Designing a nanobody against an SH3 domain-containing protein

A surface that mixes charged and nonpolar side chains poses a double problem: a binder must cover the nonpolar groups without leaving nearby charges stripped of both water and partners. The target here, a histone acetyltransferase Rv0428c-like SH3 domain-containing protein from Micrococcaceae, presented such a surface. All structures and binding effects below were computed, and none was measured in an experiment.

Target sequence: MLNIDDLRPGDRVVLRYRLDQPAPTGHGETLTDALGEIVTVTETSVSVQTRREVVTVKRSRITHAKRVPPPPPRRARRPQQQ

Starting nanobody (VHH): EVQLVESGGGVVQPGGSLRLSCAASGFSFEFYSLYWYRQAAGIERELIAAIDIFDFTWYVDSVKGRFTISRDNSENTMYLQMNSLRAEDTGLYYCARIKEPGFAPYPDLDNLSWGQGTLVTVSS

Predicted complex (target, then binder):
């Protein structure tokens, strides 16, 4: 488990953090994850570029963090099914 | 090359127990979320248990309190302890790994690497 004080821009991470309210389209969960590259770290927040968006998380809401390796390269795409 | 090999399936009476193992190789085991799926005849595979890179676990309601997922990173092995087995638990049990490091609680099936499966039969 990674100490959140060690988080740096460029690190690929999973951050687990508390939501203010249960997820509106989930199963009512109060924790969620952001997977991606850290782009900004401030005194109060960490911003992560995920596949879909940049997610900004208050440091005080982060419960777990782990550096993860980059994904392995994928093989060539299979033909598209129509 | 990623390999996942399930073992421990068999025939057991209702109320019995089995322990499944998933031996893994070809990847840095500790950085990947792992999953157990099961498939009964004529039905799509069902996610039944997950364990993430922080060792938090998730279970489908029908197995909560009866099944326990665990992992041993030093042995590159995931386990499923199945207790109080019922006839509806019969099926082919697959272990799976998410293809990217990290966790997805409901992964897309195309984003998983699969083992071959081990058969569990619960019958009187």
């Amino acid at each position: 488990m990674l100490n959140i004080d060690d988080l740096r821009p460029g690190d690929r991470v999973v951050l687990r953090y508390r939501l203010d309210q249960p997820a509106p389209t989930g199963h009512g969960e109060t924790l969620t994850d952001a997977l991606g590259e850290i782009v900004t770290v401030t005194e109060t927040s960490v911003s992560v570029q995920t596949r879909r968006e940049v997610v900004t998380v208050k440091r005080s809401r982060i419960t777990h963090a782990k550096r993860v390796p980059p994904p392995p390269p994928r093989r060539a795409r299979r033909p598209q099914q129509q | 090359e990623v390999q996942l090999v399930e073992s421990g399936g068999g025939v057991v009476q209702p109320g019995g127990s089995l322990r499944l193992s998933c031996a893994a190789s070809g990847f840095s085991f500790e950085f990947y979320s792992l999953y157990w799926y099961r498939q009964a005849a004529g039905i799509e595979r069902e996610l039944i248990a997950a364990i993430d890179i922080f060792d938090f676990t998730w279970y489908v309601d029908s197995v909560k309190g009866r099944f326990t997922i665990s992992r041993d990173n030093s042995e590159n092995t995931m386990y499923l302890q199945m207790n109080s087995l019922r006839a509806e638990d019969t099926g082919l049990y697959y272990c799976a790994r998410i293809k990217e490091p990290g966790f997805a609680p409901y992964p897309d099936l195309d984003n998983l690497s699969w083992g071959q499966g081990t058969l569990v039969t619960v019958s009187s």

Numbering runs sequentially along each chain and follows no antibody scheme. The target's strands supplied nonpolar Val14, Leu31, Leu35 and Ala65 among Arg12, Arg16, Asp33, His64 and Lys66, while its loops added Arg51 and a proline-rich stretch from Val68 to Pro71. The nanobody met this site with its three binding loops, CDR1, CDR2 and CDR3. Each candidate was made from, and compared with, the parent sequence, meaning the best nanobody up to that point.

1. Asp52→Tyr replaced a CDR2 residue that formed a salt bridge with target Arg16. Predicted binding was greatly reduced. The candidate could not be placed reliably on the target, so its new contacts were unknown. Tyrosine is neutral and much larger than aspartate, which suggests a lost charge pair, crowding, or both.

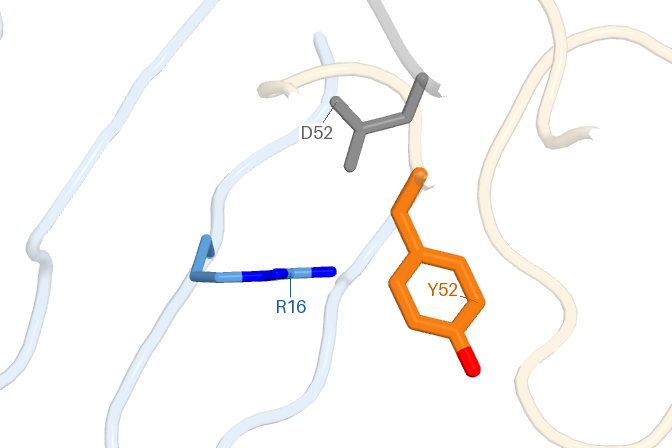
Asp52→Tyr beside target Arg16, with the old side chain in gray, the new one in orange and the target's residues in blue. These views use one predicted model apiece and draw its polar contacts as dashes; the description keeps to bonds found in a majority of the models.

2. Asp52→Trp was combined with Phe103→Asp in CDR3. Asp52 had paired with target Arg16, while Phe103 had only grazed target Arg16 and Asp33. The candidate underperformed by a wide margin in silico, and no dependable complex emerged. Losing the salt bridge may have been enough, although a new carboxylate near target Asp33 could have added repulsion.

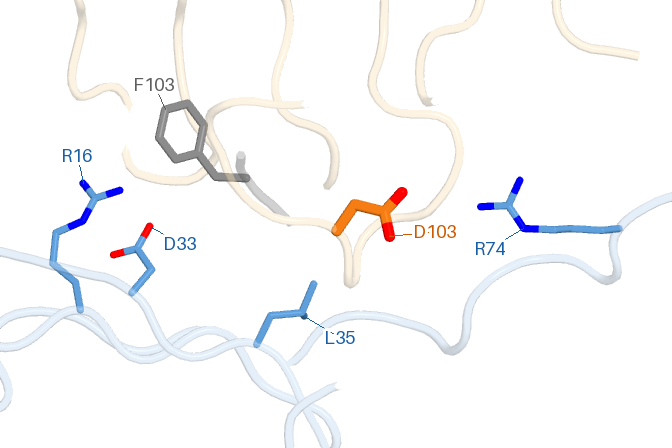
Phe103→Asp, overlaid on the parent's pose, with target Arg16, Asp33, Leu35 and Arg74.

3. Phe54→Ser altered a CDR2 residue whose ring lay against target Val14, Arg16, His64, Ala65 and Lys66. The result was a large predicted loss, with no clear binding orientation. A phenyl ring can cover both nonpolar residues and the hydrocarbon stems of arginine and lysine, and small, polar serine probably left that surface bare.

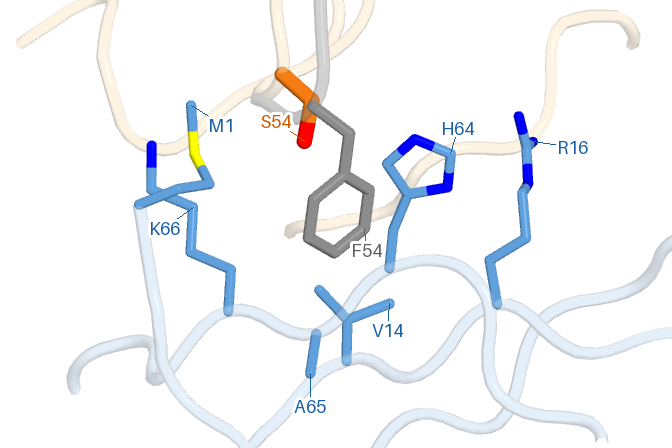
Phe54→Ser among target Met1, Val14, Arg16, His64, Ala65 and Lys66.

4. Phe54→Leu came with Gly102→Tyr in CDR3. Phe54 had covered the strand patch around target Val14 and Ala65, and Gly102 had just reached Val14. Together the changes were predicted to be strongly deleterious, and the geometry of the complex became uncertain. Leucine may have been a poor substitute for a flat ring, or tyrosine may have lacked room; this candidate could not distinguish the two.

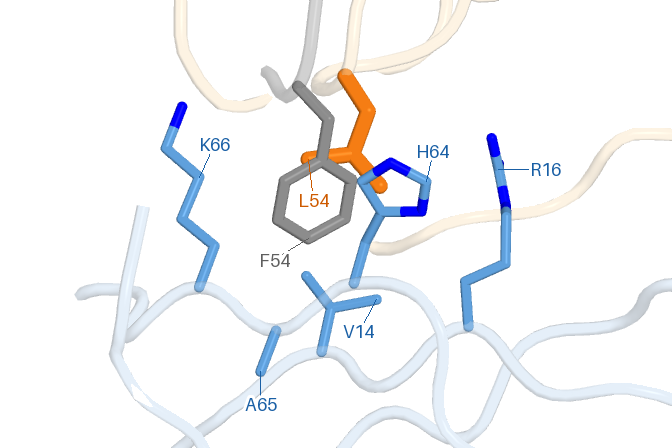
Phe54→Leu with target Val14, Arg16, His64, Ala65 and Lys66.

5. Phe54→Glu put an acid in place of the ring that touched target Arg16, Lys66 and their neighbors. Predicted binding was sharply reduced, and no contacts could be assigned with confidence. The nearby positive charges apparently did not make up for lost nonpolar contact and the cost of drawing a carboxylate out of water.

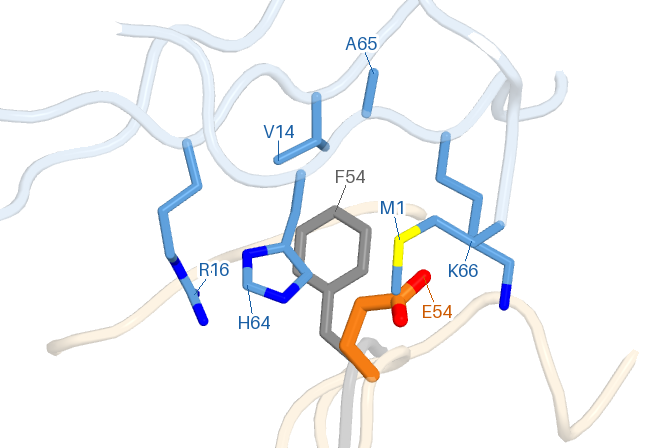
Phe54→Glu, overlaid on the parent's pose, with target Met1, Val14, Arg16, His64, Ala65 and Lys66.

6. Phe54→Arg brought a long, basic side chain to the same position, where the ring had spanned target Val14, Arg16 and His64 through Lys66. This candidate greatly underperformed in silico and had no trustworthy placement. Besides giving up the ring, it probably suffered repulsion from target Arg16 and Lys66.

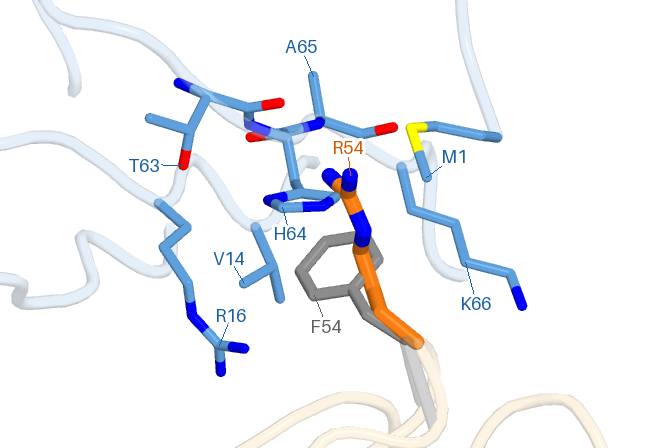
Phe54→Arg, overlaid on the parent's pose, with target Met1, Val14, Arg16 and Thr63 through Lys66.

7. Phe56→Tyr in CDR2 was paired with Asp110→Ser in CDR3. Phe56 had rested against target His64, whereas Asp110 had no consistent contact. Predicted binding was essentially unchanged, and the parent sequence was kept. Tyr56 gave up the His64 contact and brushed target Arg16, while Ser110 stayed clear of the target. Unless the changes offset each other, that particular contact with His64 mattered little.

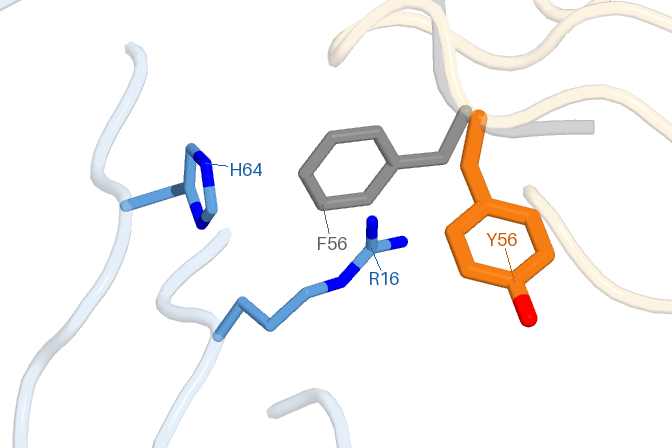
Phe56→Tyr near target Arg16 and His64.

8. Phe54→Ile and Phe103→Leu exchanged two rings for branched aliphatic groups. The first ring had covered the target's Val14 patch, and the second had skimmed target Arg16 and Asp33. A large predicted loss followed, without a reliable model of the complex. As with leucine, hydrophobicity alone may have been insufficient at position 54, though both of those candidates carried a second change.

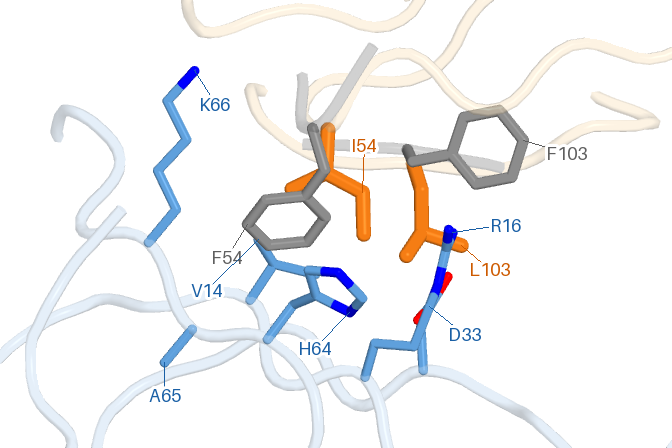
Phe54→Ile and Phe103→Leu with target Val14, Arg16, Asp33, His64, Ala65 and Lys66.

9. Asp52→Thr and Ile53→Trp altered adjacent CDR2 residues. Asp52 had paired with target Arg16; Ile53 had fitted against target Val14 and Lys66 and made a backbone hydrogen bond to the latter. The pair was predicted to be highly deleterious, leaving the interface undefined. Threonine cannot form the salt bridge, and bulky tryptophan may have pushed the loop away from the strand.

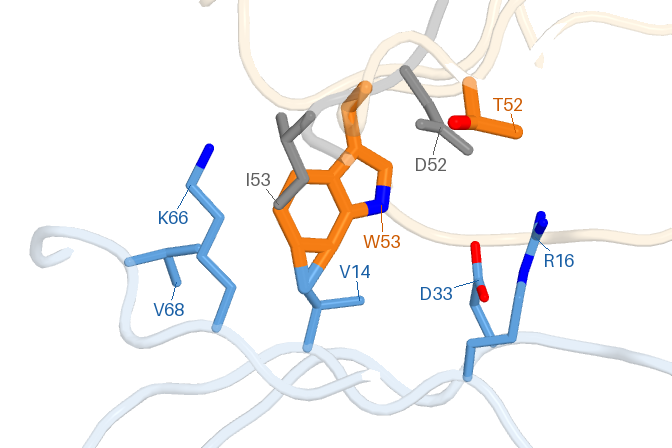
Asp52→Thr and Ile53→Trp with target Val14, Arg16, Asp33, Lys66 and Val68.

10. Phe29→Ile in CDR1 and Ala104→Ile in CDR3 changed residues that had no lasting contact with the target. The candidate outperformed the parent sequence in silico, and both changes were carried forward. Neither isoleucine engaged the target steadily, but nanobody Glu100 now lay against target Leu35. An indirect effect on loop shape was plausible, and neither change could be credited alone.

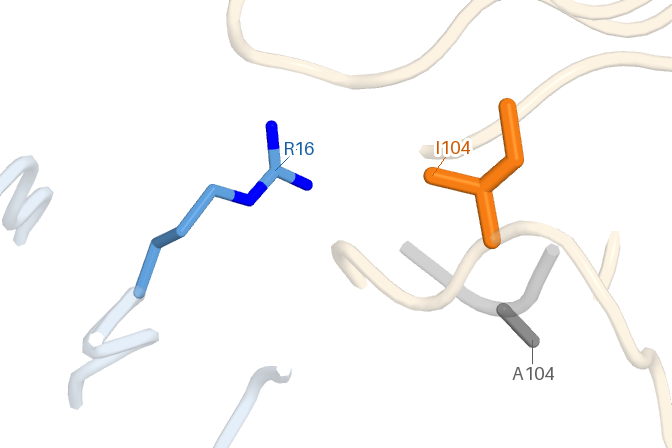
Ala104→Ile shown with target Arg16.

11. Pro101→Ile replaced a CDR3 residue that, in the new parent sequence, leaned on target Leu35. The change was predicted to be roughly neutral and was not retained. Ile101 touched target Leu35 and Val68, while nanobody Glu100 lost its contact with Leu35, so one contact may simply have been traded for another.

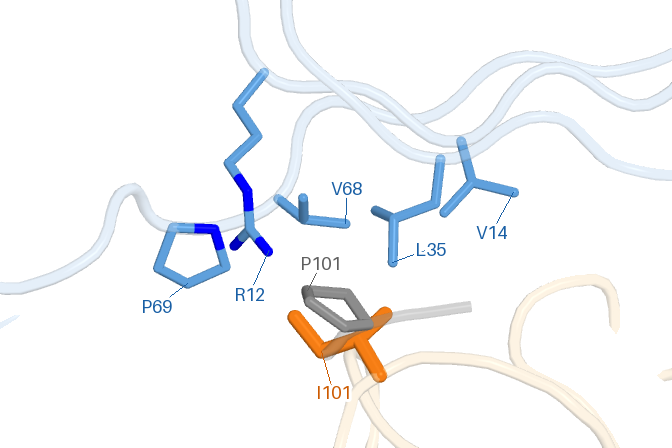
Pro101→Ile with target Arg12, Val14, Leu35, Val68 and Pro69.

12. Asp52→Asn and Phe56→Pro changed the partners of target Arg16 and His64, respectively. Predicted binding was much reduced, and no convincing arrangement was found. Asparagine has about the size of aspartate without the charge, which would fit a need for the salt bridge, but proline could also have distorted the CDR2 backbone.

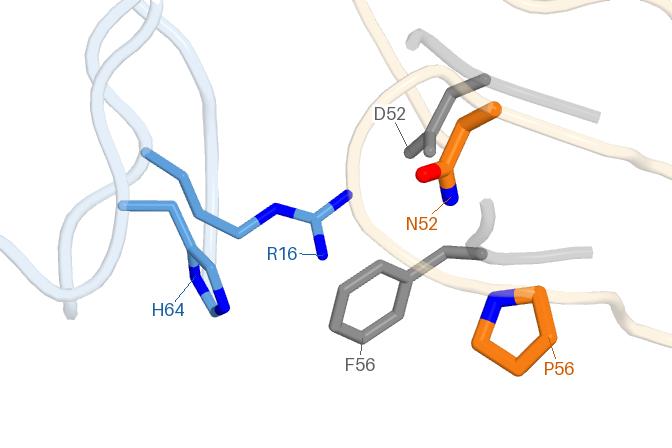
Asp52→Asn and Phe56→Pro beside target Arg16 and His64.

13. Phe103→His altered a CDR3 ring that now made only glancing contact with target Asp33. This gave a predicted gain, and the candidate became the parent sequence. His103 lightly touched target Arg16 and Asp33, while nanobody Glu100 lost a salt bridge to target Arg51. A smaller, polar ring may have suited these charged neighbors better, although the contacts alone did not explain the gain.

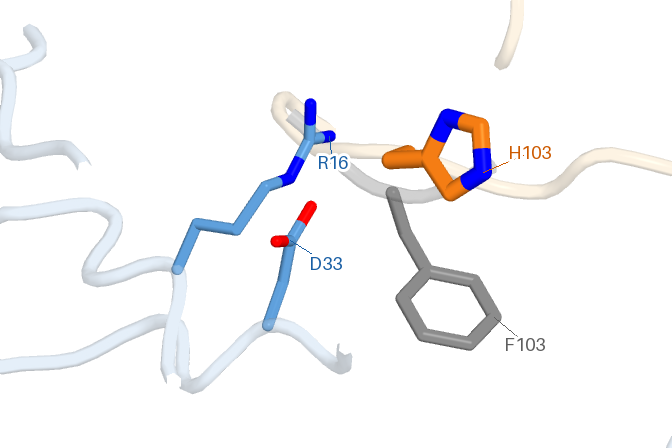
Phe103→His near target Arg16 and Asp33.

14. Phe54→Gln was combined with Glu100→Val in CDR3. Phe54 had covered its usual patch along with target Met1, and Glu100 had been in marginal contact with target Leu35. The candidate underperformed severely in silico, with no well-defined binding mode. The earlier results made loss of the ring the likelier cause, but a contribution from valine could not be excluded.

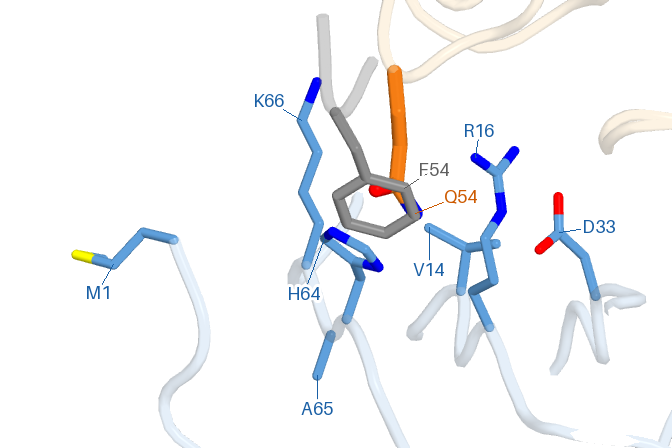
Phe54→Gln with target Met1, Val14, Arg16, Asp33, His64, Ala65 and Lys66.

15. Glu30→Arg in CDR1 accompanied Gly102→Phe. Glu30 had made a backbone hydrogen bond to target Lys66, and Gly102 had sat at the edge of target Val14 and Asp33. The predicted loss was large, and the nanobody's position was unresolved. Reversing a charge near Lys66 may have been unfavorable, or a ring at position 102 may have crowded the interface, as suspected for candidate 4.

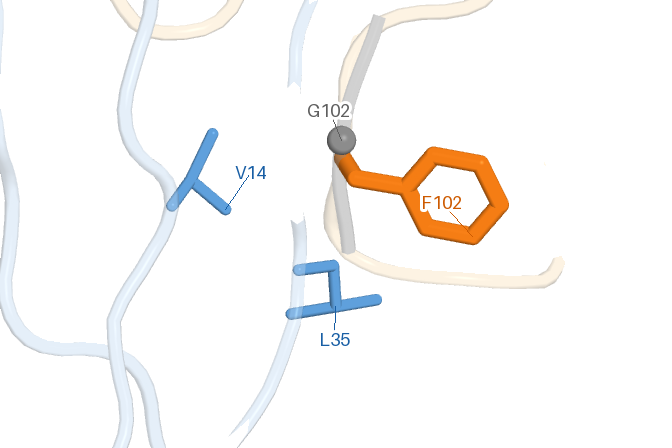
Gly102→Phe with target Val14 and Leu35.

16. Pro107→Gly changed a CDR3 residue with no persistent target contact. Predicted binding was improved, and the change was kept. Gly107 also stayed off the target, but nanobody Pro101 gained a backbone hydrogen bond to target Arg12 and a contact with target Pro71. Nanobody Phe56 settled against target Arg16, while nanobody Tyr106 lost its packing with target His27. Removing proline's backbone constraint may have let CDR3 adopt a better-fitting shape.

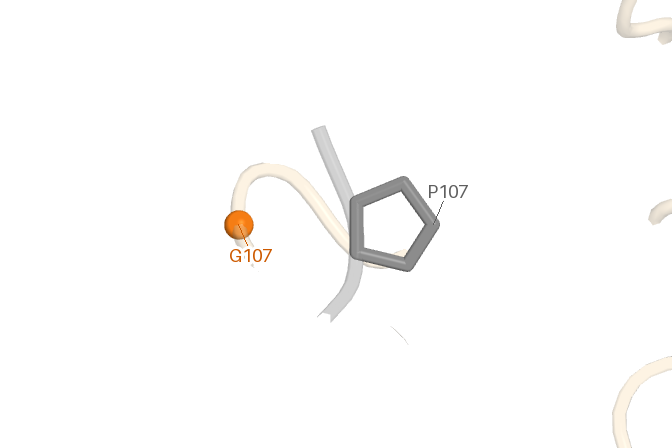
Pro107→Gly, with no target residue close enough to be drawn.

Candidate 16 was the best design overall. It carried Phe29→Ile, Phe103→His, Ala104→Ile and Pro107→Gly, and it far outperformed the starting nanobody in silico, with a confidently predicted interface.

Final sequence: EVQLVESGGGVVQPGGSLRLSCAASGFSIEFYSLYWYRQAAGIERELIAAIDIFDFTWYVDSVKGRFTISRDNSENTMYLQMNSLRAEDTGLYYCARIKEPGHIPYGDLDNLSWGQGTLVTVSS

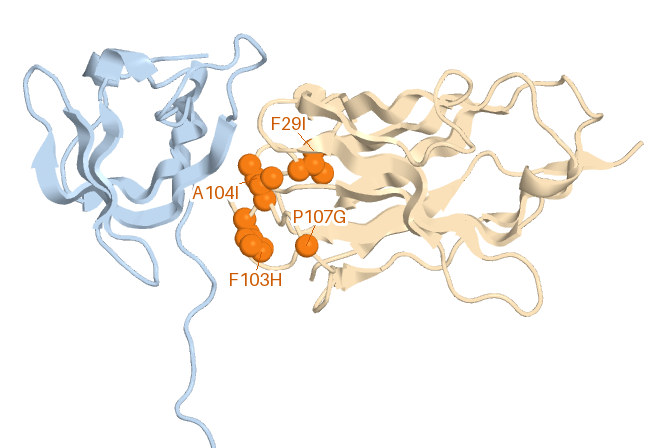
The whole final complex, with the target in pale blue, the nanobody in pale orange and the side chains that differ from the start as orange spheres.

Against this target, the predictions favored a binder anchored through CDR2: an acidic Asp52 paired with target Arg16, an aliphatic Ile53 against target Val14 and Lys66, and an aromatic Phe54 across the strand patch. Position 56 appeared to accept phenylalanine or tyrosine. Nanobody Glu30 and Ile53 made backbone hydrogen bonds to target Lys66, and the ring of nanobody Phe31 covered target Lys66, Val68 and Pro69. In the final CDR3, Glu100 paired with target Arg12 and Arg51, Pro101 met target Arg12, Pro69 and Pro71, and Tyr106 hydrogen-bonded to target Asp33. Of these side-chain preferences, those at positions 52 and 54 had the firmest support.

The predictions disfavored every candidate that replaced Asp52 or Phe54. They also argued against large rings at position 102, though these were never tested alone. What they rewarded lay at the margins of the interface: a polar ring at 103, a flexible glycine at 107, and isoleucines at 29 and 104 taken together.